# Refining a Minibinder Against the Zinc-Responsive Transcriptional Regulator

The target was the zinc-responsive transcriptional regulator, and the binder was a minibinder of 70 residues.

Target sequence: MSGAEHEETSKGDSFTIGAVVDLLSEEFPDLTISKIRFLESKQLVTPARSPSGYRHFRTSDVERIRYILRAQRDNFWPLKVIREALDAMDRGLEPAPTLGSTPTAPPVEPPSVPGAAELLTPPSKLRITLAELAQSAHTSEAYIESLVGYGLIVPDEAGHVDGYAIPVATSAAVLASYGLEPRHLRTFRTAAEREVGLAQQLNPRHDDDSGEERLGEMLHEFLTLHAALVQAGVARSRHS

Starting binder sequence: MKKEFKMKKIKKIKTKKDYETMKNVVEEIAEEYGEGLVKLNEETGELYISKFLSPKNAEKLAKLILERLK

The predicted pose of the binder on its target:
């Protein structure tokens, strides 16, 4: 029992302390078990323990030790700096490349939403009836009439709508399959109207030649903000 | 048997007071940068810097030690 615990090497993701030294010995020829124990004693690496008390190093632990050893050898960093870099990496940051710099967050992709130019694109010449809208949105005419009643679809004096009504009706109908009826969508309509109004108020056409461009950019940012808030809210609700 | 880091010679001490100052500096370096970078031979009073460091970084450490010795 005792000897097997010392000699056990991982097939993949669990290494004994001796195996760690072997893995790193090409890059660090003078590395010893005592050096690894020292790093552990300073809490720079924390391998798992078996029920019998033997250390089990994961691949991530080996790479952490490699980072520490390179920082000592190549950068002459004090342990405090190395610890700070490791703490930053544990929080998902990219560690500072030089002494005295600050860690940076990696680039985060913004949510995919329509761009400024797309949001300002005029509708096509398409003009359709409510019956044609219902067919295009794969829903009933009665449902489309309900959307009209709650202001989500706004026909002109001839009773026609433009092509932008299709994605509105389509999305609303899908939400209805979740039990979200048109009366529940009024707040979404009001929010969209307010955002457009605010963007127009803050970016009047009497500004310089970029007023229309700023309008589109601000509308894009409203959508980006909403998507980001939804994602953050989902993340918070899943926190245990 | 574990291999030790190889060391470069830096400085000899000449008095017992200088020896105690040297010992304290070595302990400070071990606490700040890690054990095994500097070794003091208690019999000869000679300091050695580990071969683990590049020559450039060994020189940085030597300068640091000399500054802390006054």
């Amino acid at each position: 029992m005792s000897g097997a615990e010392h000699e056990e090497t991982s097939k993949g993701d669990s290494f004994t302390i001796g195996a760690v030294v072997d893995l790193l010995s090409e890059e660090f020829p003078d590395l010893t078990i005592s050096k690894i124990r020292f790093l552990e004693s300073k809490q720079l690496v924390t391998p798992a323990r078996s029920p019998s008390g033997y250390r089990h190093f994961r691949t991530s632990d080996v790479e952490r030790i490699r980072y520490i050893l390179r920082a000592q050898r190549d950068n002459f960093w004090p342990l405090k700096v190395i610890r700070e870099a490791l703490d930053a990496m544990d929080r998902g940051l990219e560690p500072a490349p030089t002494l005295g710099s600050t860690p940076t967050a990696p680039p985060v992709e913004p949510p995919s939403v329509p761009g400024a130019a797309e949001l300002l694109t005029p509708p096509s010449k398409l003009r359709i009836t409510l019956a044609e809208l219902a067919q295009s949105a794969h829903t009933s005419e009665a449902y489309i009439e309900s959307l009209v009643g709650y202001g989500l679809i706004v026909p002109d004096e001839a009773g026609h709508v433009d092509g932008y009504a299709i994605p509105v009706a389509t999305s609303a109908a899908v939400l209805a399959s979740y039990g979200l009826e048109p009366r529940h969508l009024r707040t979404f309509r009001t929010a969209a109207e307010r955002e457009v109004g605010l963007a127009q108020q803050l970016n009047p056409r009497h500004d310089d030649d970029s007023g229309e461009e700023r309008l589109g950019e601000m509308l894009h940012e409203f959508l980006t903000l909403h998507a980001a808030l939804v994602q953050a809210g989902v993340a918070r609700s899943r926190h245990s | 048997m574990k291999k030790e880091f190889k060391m470069k010679k830096i400085k000899k001490i000449k008095t017992k007071k200088d020896y105690e100052t040297m010992k304290n500096v070595v302990e400070e370096i071990a606490e700040e940068y890690g054990e095994g970078l500097v070794k003091l031979n208690e019999e000869t009073g000679e300091l050695y810097i580990s071969k683990f460091l590049s020559p450039k970084n060994a020189e940085k450490l030597a300068k640091l030690i000399l500054e802390r010795l006054k």

No binding was measured in the laboratory for anything described here; the structures and every effect on binding were predicted by computation.

The site combined target helices, carrying Phe38, Lys42, Gln72, Arg73, Asp74 and Leu79, with loops carrying Phe28, Asp30, Phe76, Trp77 and Pro78. In the starting model, the end of the binder's first helix supplied Glu31, in a salt bridge with Lys42, Glu32, joined backbone to backbone with Leu79, and Tyr33, which lay against Phe76, Trp77 and Pro78. Binder Glu35 followed in a loop, near Phe38. A second loop placed Phe52 against Phe28, Gln72 and Arg73, and the second helix brought Asn57, Lys60 and Leu61 to Phe76.

Each variant below was built on the parent, meaning the best design so far.

## 1. E35L

This variant replaced the binder's loop residue Glu35 with leucine. The result was a predicted gain, and E35L joined the parent. Glu35 had rested on the target's Phe38 without any charge pairing; Leu35 kept that contact and added Ser34. An uncharged, greasy side chain probably suited the face of Phe38 better than a charged one.

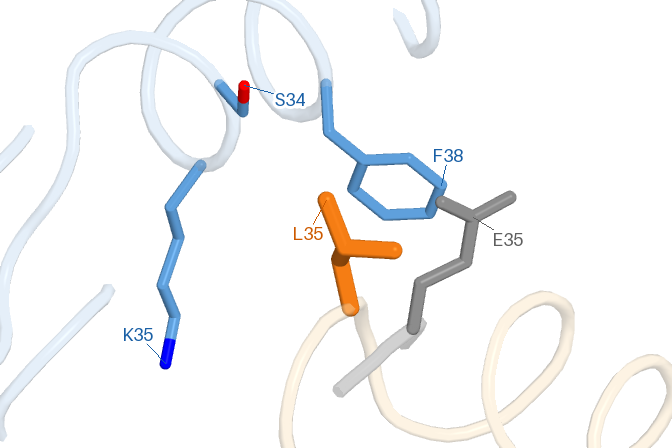
Close-up of E35L beside target residues Ser34, Lys35 and Phe38, with the old side chain in gray, the new one in orange and the target in blue. Dashes in these pictures mark polar contacts in a single prediction; the description keeps to bonds found in a majority of the models.

## 2. F52N

Here Phe52, in the loop before the binder's second helix, became asparagine. The variant came out with a predicted loss, so the parent was kept. Phe52 had touched the target's Phe28, Gln72 and Arg73; Asn52 gave up all three and met only Asp30. The likely cause was the loss of a large aromatic surface.

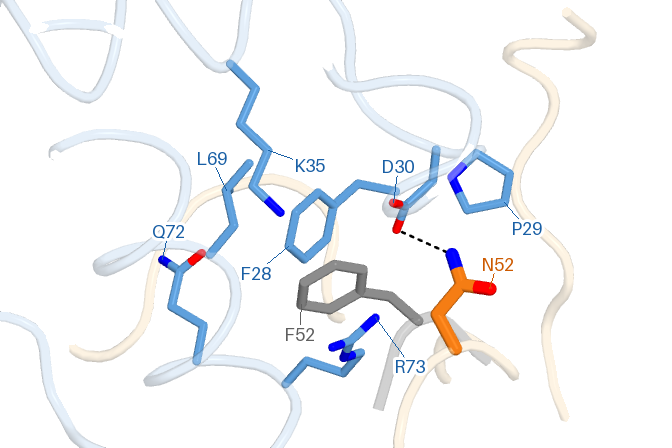
Close-up of F52N with target residues Phe28, Pro29, Asp30, Lys35, Leu69, Gln72 and Arg73.

## 3. F5H, L35Q and S54W

Three loop swaps were made together: F5H, L35Q and S54W. They brought a predicted loss, and none was carried forward. Position 5 had no lasting contact before or after. Gln35 still met the target's Phe38 but lost Ser34, while Trp54 gained contact with Arg73 and Asp74, including a hydrogen bond to Asp74. The polar glutamine may have suited Phe38 less well than leucine, but the swaps were not tested apart.

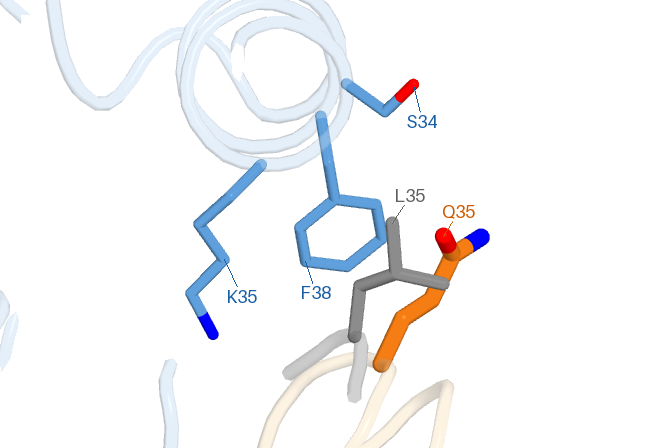
Close-up of L35Q beside target residues Ser34, Lys35 and Phe38.

## 4. F52W

Phe52 was swapped again, this time for the larger aromatic tryptophan. Again there was a predicted loss, and the parent stood. Trp52 kept the target's Phe28 and Arg73, lost Gln72, and added Asp30, Lys35 and Leu69. Elsewhere, binder Leu35 lost Ser34. More neighbors did not mean a better result; the extra bulk may have fitted poorly, though the contacts do not prove it.

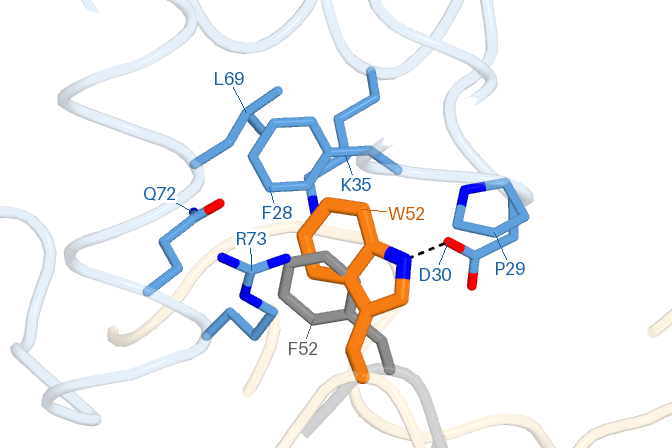
Close-up of F52W with target residues Phe28, Pro29, Asp30, Lys35, Leu69, Gln72 and Arg73.

## 5. Y33S, F52T and K60E

This variant joined Y33S at the end of the first helix, F52T in the loop and K60E in the second helix. The predicted loss was large, and the parent was unchanged. The model no longer settled on a reliable way of docking, so no new contacts could be read. In the parent, Tyr33 covered the target's Phe76, Trp77 and Pro78, Phe52 held Phe28, Gln72 and Arg73, and Lys60 touched Phe76. Two aromatic side chains were lost at once, a plausible cause, but the share of each swap was unknown.

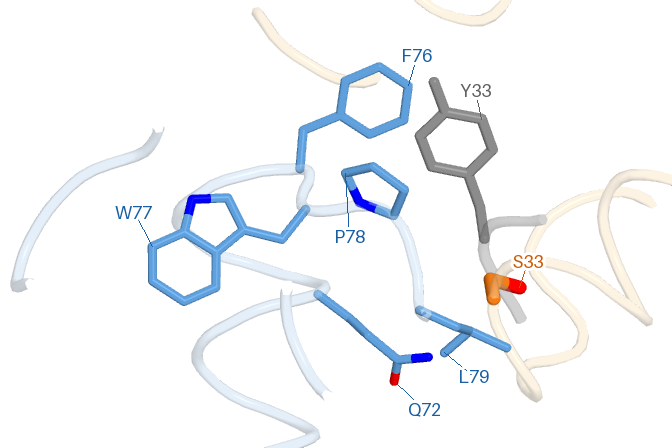
Close-up of Y33S, laid onto the earlier design's pose, near target residues Gln72, Phe76, Trp77, Pro78 and Leu79.

## 6. E31W, Y33A and L53I

The next three swaps were E31W and Y33A in the first helix and L53I in the loop before the second. Together they produced another large predicted loss and were dropped. Docking was again unreliable. The parent's Glu31 paired with the target's Lys42, Tyr33 covered the Phe76, Trp77 and Pro78 patch, and Leu53 touched Arg73 and Phe76. Tryptophan could not replace the negative charge, nor alanine the aromatic ring, so either swap may have contributed.

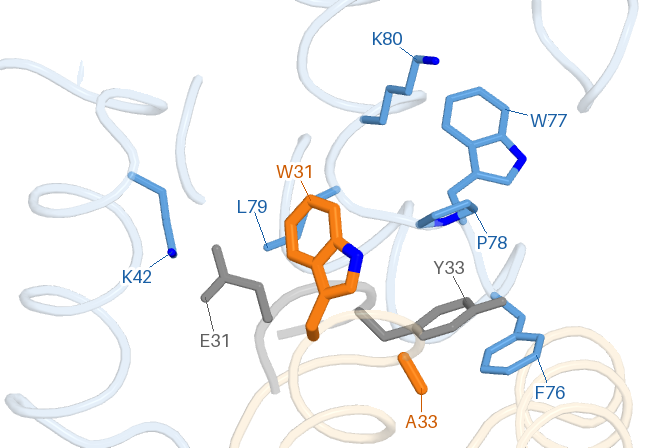
Close-up of E31W and Y33A, laid onto the earlier design's pose, near target residues Lys42, Phe76, Trp77, Pro78, Leu79 and Lys80.

## 7. M22R

Met22, in the first helix and away from the target, became arginine. A predicted gain followed, and M22R entered the parent. Neither side chain had a lasting contact with the target, so the interface does not explain the improvement.

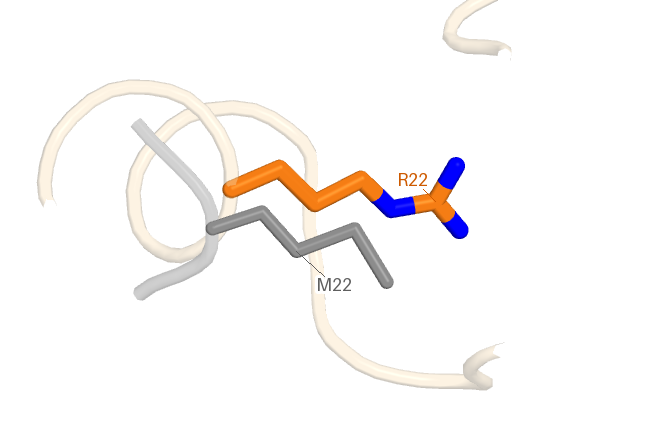
Close-up of M22R, where no target residue was close enough to be drawn.

## 8. E32W

Glu32, near the end of the first helix, was replaced by tryptophan. This was a predicted loss, and glutamate stayed in the parent. The backbone hydrogen bond between position 32 and the target's Leu79 survived the swap, so the listed contacts do not account for the decline.

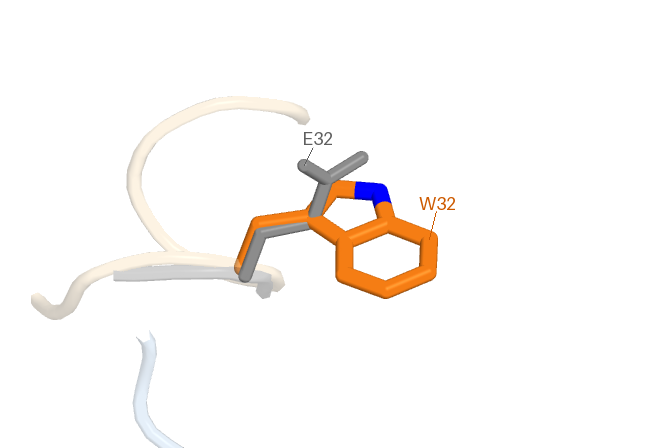
Close-up of E32W, where no target residue was close enough to be drawn.

## 9. K11I, V38A and N57S

Two swaps in the binder's strands, K11I and V38A, were combined with N57S in the second helix. The set gave a predicted gain, and all three became part of the parent. Positions 11 and 38 had no lasting target contacts. Asn57 had used its side chain to hydrogen-bond the backbone of Arg73 and Asp74; Ser57 did the same and also reached the backbone of Phe76, which it still touched. Ser54 gained hydrogen bonds to Arg73 and Leu64 met Phe76, while Leu53 lost both its contacts. The small polar serine may have helped, but the gain belonged to the set.

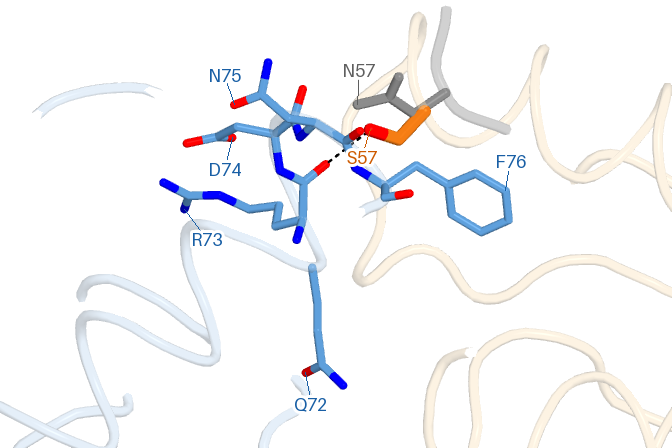
Close-up of N57S with target residues Gln72, Arg73, Asp74, Asn75 and Phe76.

## 10. E32Q, Y33R and L35I

This variant carried E32Q, Y33R and L35I, all at or just after the end of the first helix. It suffered a large predicted loss, leaving the parent as it was. Gln32 kept the backbone bond to the target's Leu79. Arg33 kept its backbone bond to Gln72 and its contacts with Phe76 and Pro78, and its side chain bonded to the backbone of Phe76, but Trp77 was lost. Ile35 touched only Phe38, without the parent's contact with Ser34 or backbone bond to Lys35. Losing the aromatic ring at position 33 may have mattered, though the swaps cannot be separated.

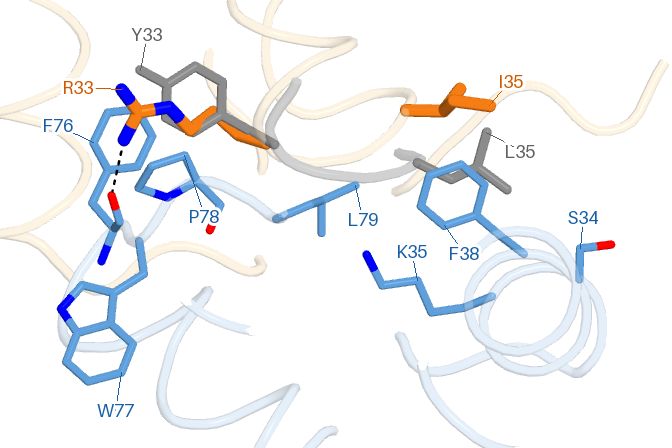
Close-up of Y33R and L35I with target residues Ser34, Lys35, Phe38, Phe76, Trp77, Pro78 and Leu79.

## 11. S57Y

Ser57 in the second helix was exchanged for tyrosine. The predicted loss was large, and serine remained. Tyr57 touched the target's Asp74, Asn75 and Phe76, but its side chain kept only the hydrogen bond to the backbone of Asp74. Ser54 lost its bonds to Arg73, and Leu35 lost Ser34. The larger side chain probably disturbed a close fit around serine.

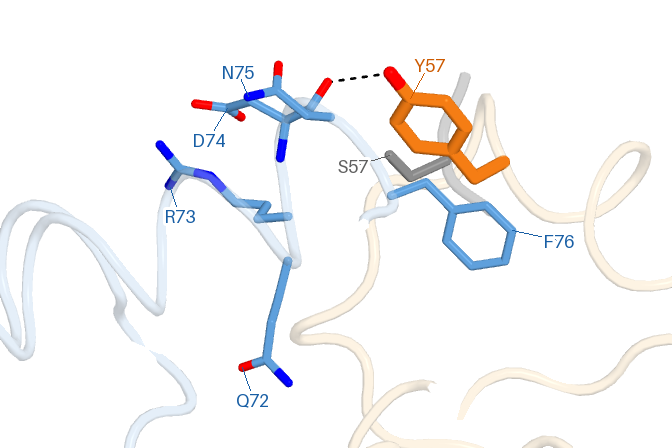
Close-up of S57Y with target residues Gln72, Arg73, Asp74, Asn75 and Phe76.

## 12. M1E, K6L and F52G

M1E and K6L, near the start of the chain, were tried with F52G in the loop. Together they led to a large predicted loss, and the parent did not change. Positions 1 and 6 made no lasting contact either way. By now the parent's Phe52 lay against the target's Phe28, Lys35, Leu69, Gln72 and Arg73; Gly52 had only a backbone hydrogen bond to Asp30. Binder Leu35 also lost all its contacts. Removing the aromatic side chain was the likeliest cause, though not an isolated one.

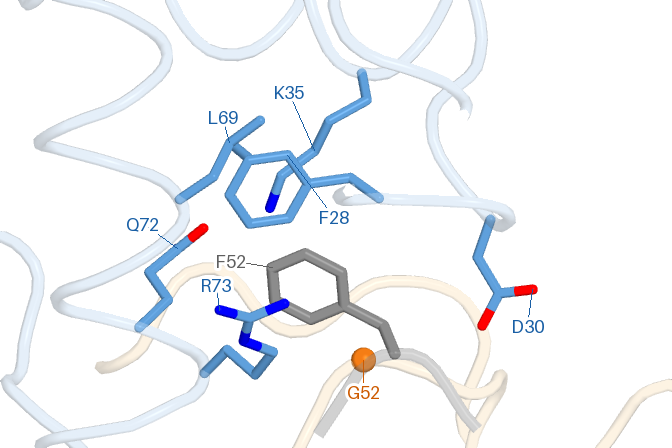
Close-up of F52G with target residues Phe28, Asp30, Lys35, Leu69, Gln72 and Arg73.

## 13. K60Y

Lys60, in the second helix, became tyrosine. Predicted binding was essentially level, and the parent kept its lysine. Both side chains rested on the target's Phe76, which fits the lack of change.

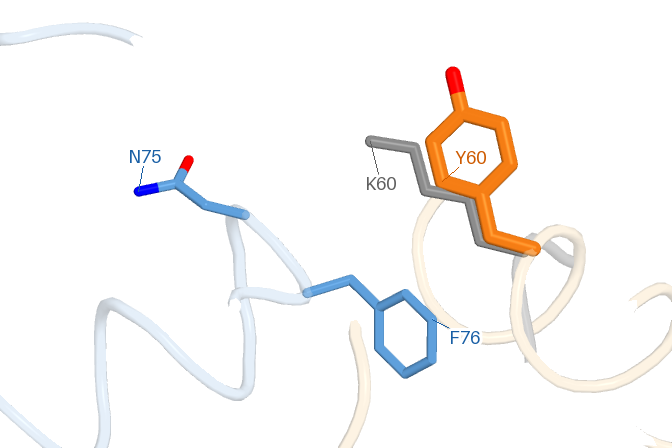
Close-up of K60Y with target residues Asn75 and Phe76.

## 14. S57V

Position 57 changed once more, from serine to valine. A large predicted loss resulted, and the parent kept serine. Val57 still touched the target's Phe76 but lost every hydrogen bond to the backbone of Arg73, Asp74 and Phe76, as a nonpolar side chain must. Binder Leu35 also lost its contacts, although Gly34 gained backbone bonds to Lys35 and Gln72.

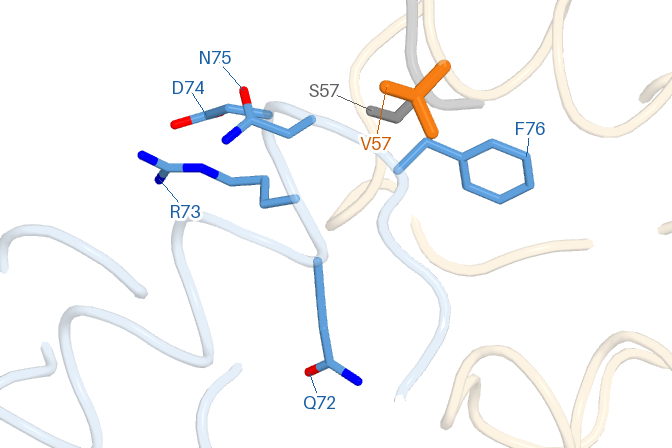
Close-up of S57V with target residues Gln72, Arg73, Asp74, Asn75 and Phe76.

## 15. Y33V, L35W and L61M

Y33V in the first helix, L35W in the loop after it and L61M in the second helix were made together. The outcome was a large predicted loss, and the parent stood. No dependable docking emerged. The parent's Tyr33 covered the target's Phe76, Trp77 and Pro78, Leu35 met Ser34 and Phe38, and Leu61 touched Phe76. Valine lacked tyrosine's aromatic ring, a possible cause among three untested alone.

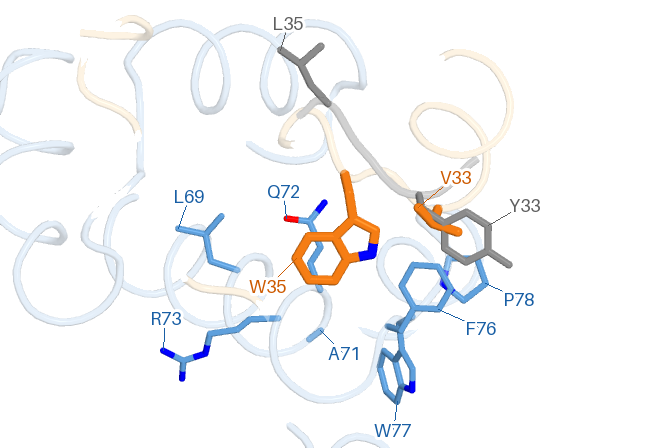
Close-up of Y33V and L35W, laid onto the earlier design's pose, near target residues Leu69, Ala71, Gln72, Arg73, Phe76, Trp77 and Pro78.

## The best design

The best design was the parent left after the last variant. It carried K11I, M22R, E35L, V38A and N57S, and was predicted to bind far better than the start.

Final binder sequence: MKKEFKMKKIIKIKTKKDYETRKNVVEEIAEEYGLGLAKLNEETGELYISKFLSPKSAEKLAKLILERLK

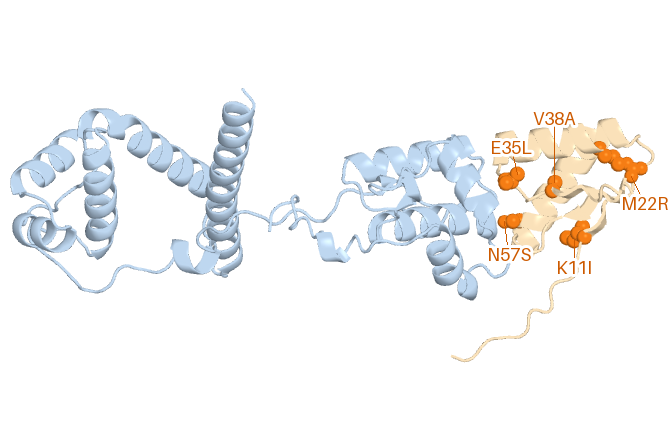
The whole final complex, with the target in pale blue, the binder in pale orange and the side chains that differ from the start as orange spheres.

## What this target wanted from a binder

The predictions favored a phenylalanine at position 52, against the target's Phe28, Lys35, Leu69, Gln72 and Arg73. Asparagine and tryptophan each did worse alone, and threonine and glycine fell within losing sets. At position 57 they favored a small polar side chain able to hydrogen-bond the backbone of Arg73, Asp74 and Phe76; tyrosine and valine were both poor, while serine's advantage over asparagine was never isolated.

At position 35, leucine was favored over glutamate beside Ser34 and Phe38. Glutamine, isoleucine and tryptophan appeared only in losing sets, so the case against them was weaker. Tyrosine at position 33 suited the Phe76, Trp77 and Pro78 patch, and every set that replaced it lost heavily, but it was never tested alone. The same doubt covered Glu31, whose charge matched Lys42.

Position 60 tolerated lysine or tyrosine against Phe76. Glu32 was better kept than changed to tryptophan, for reasons the contacts did not show. M22R was a reminder that a swap far from the target could also improve the prediction. Above all, the predictions advised against trading the aromatic ring at 52 for a small side chain, or crowding position 57, and against judging a swap by its number of contacts alone.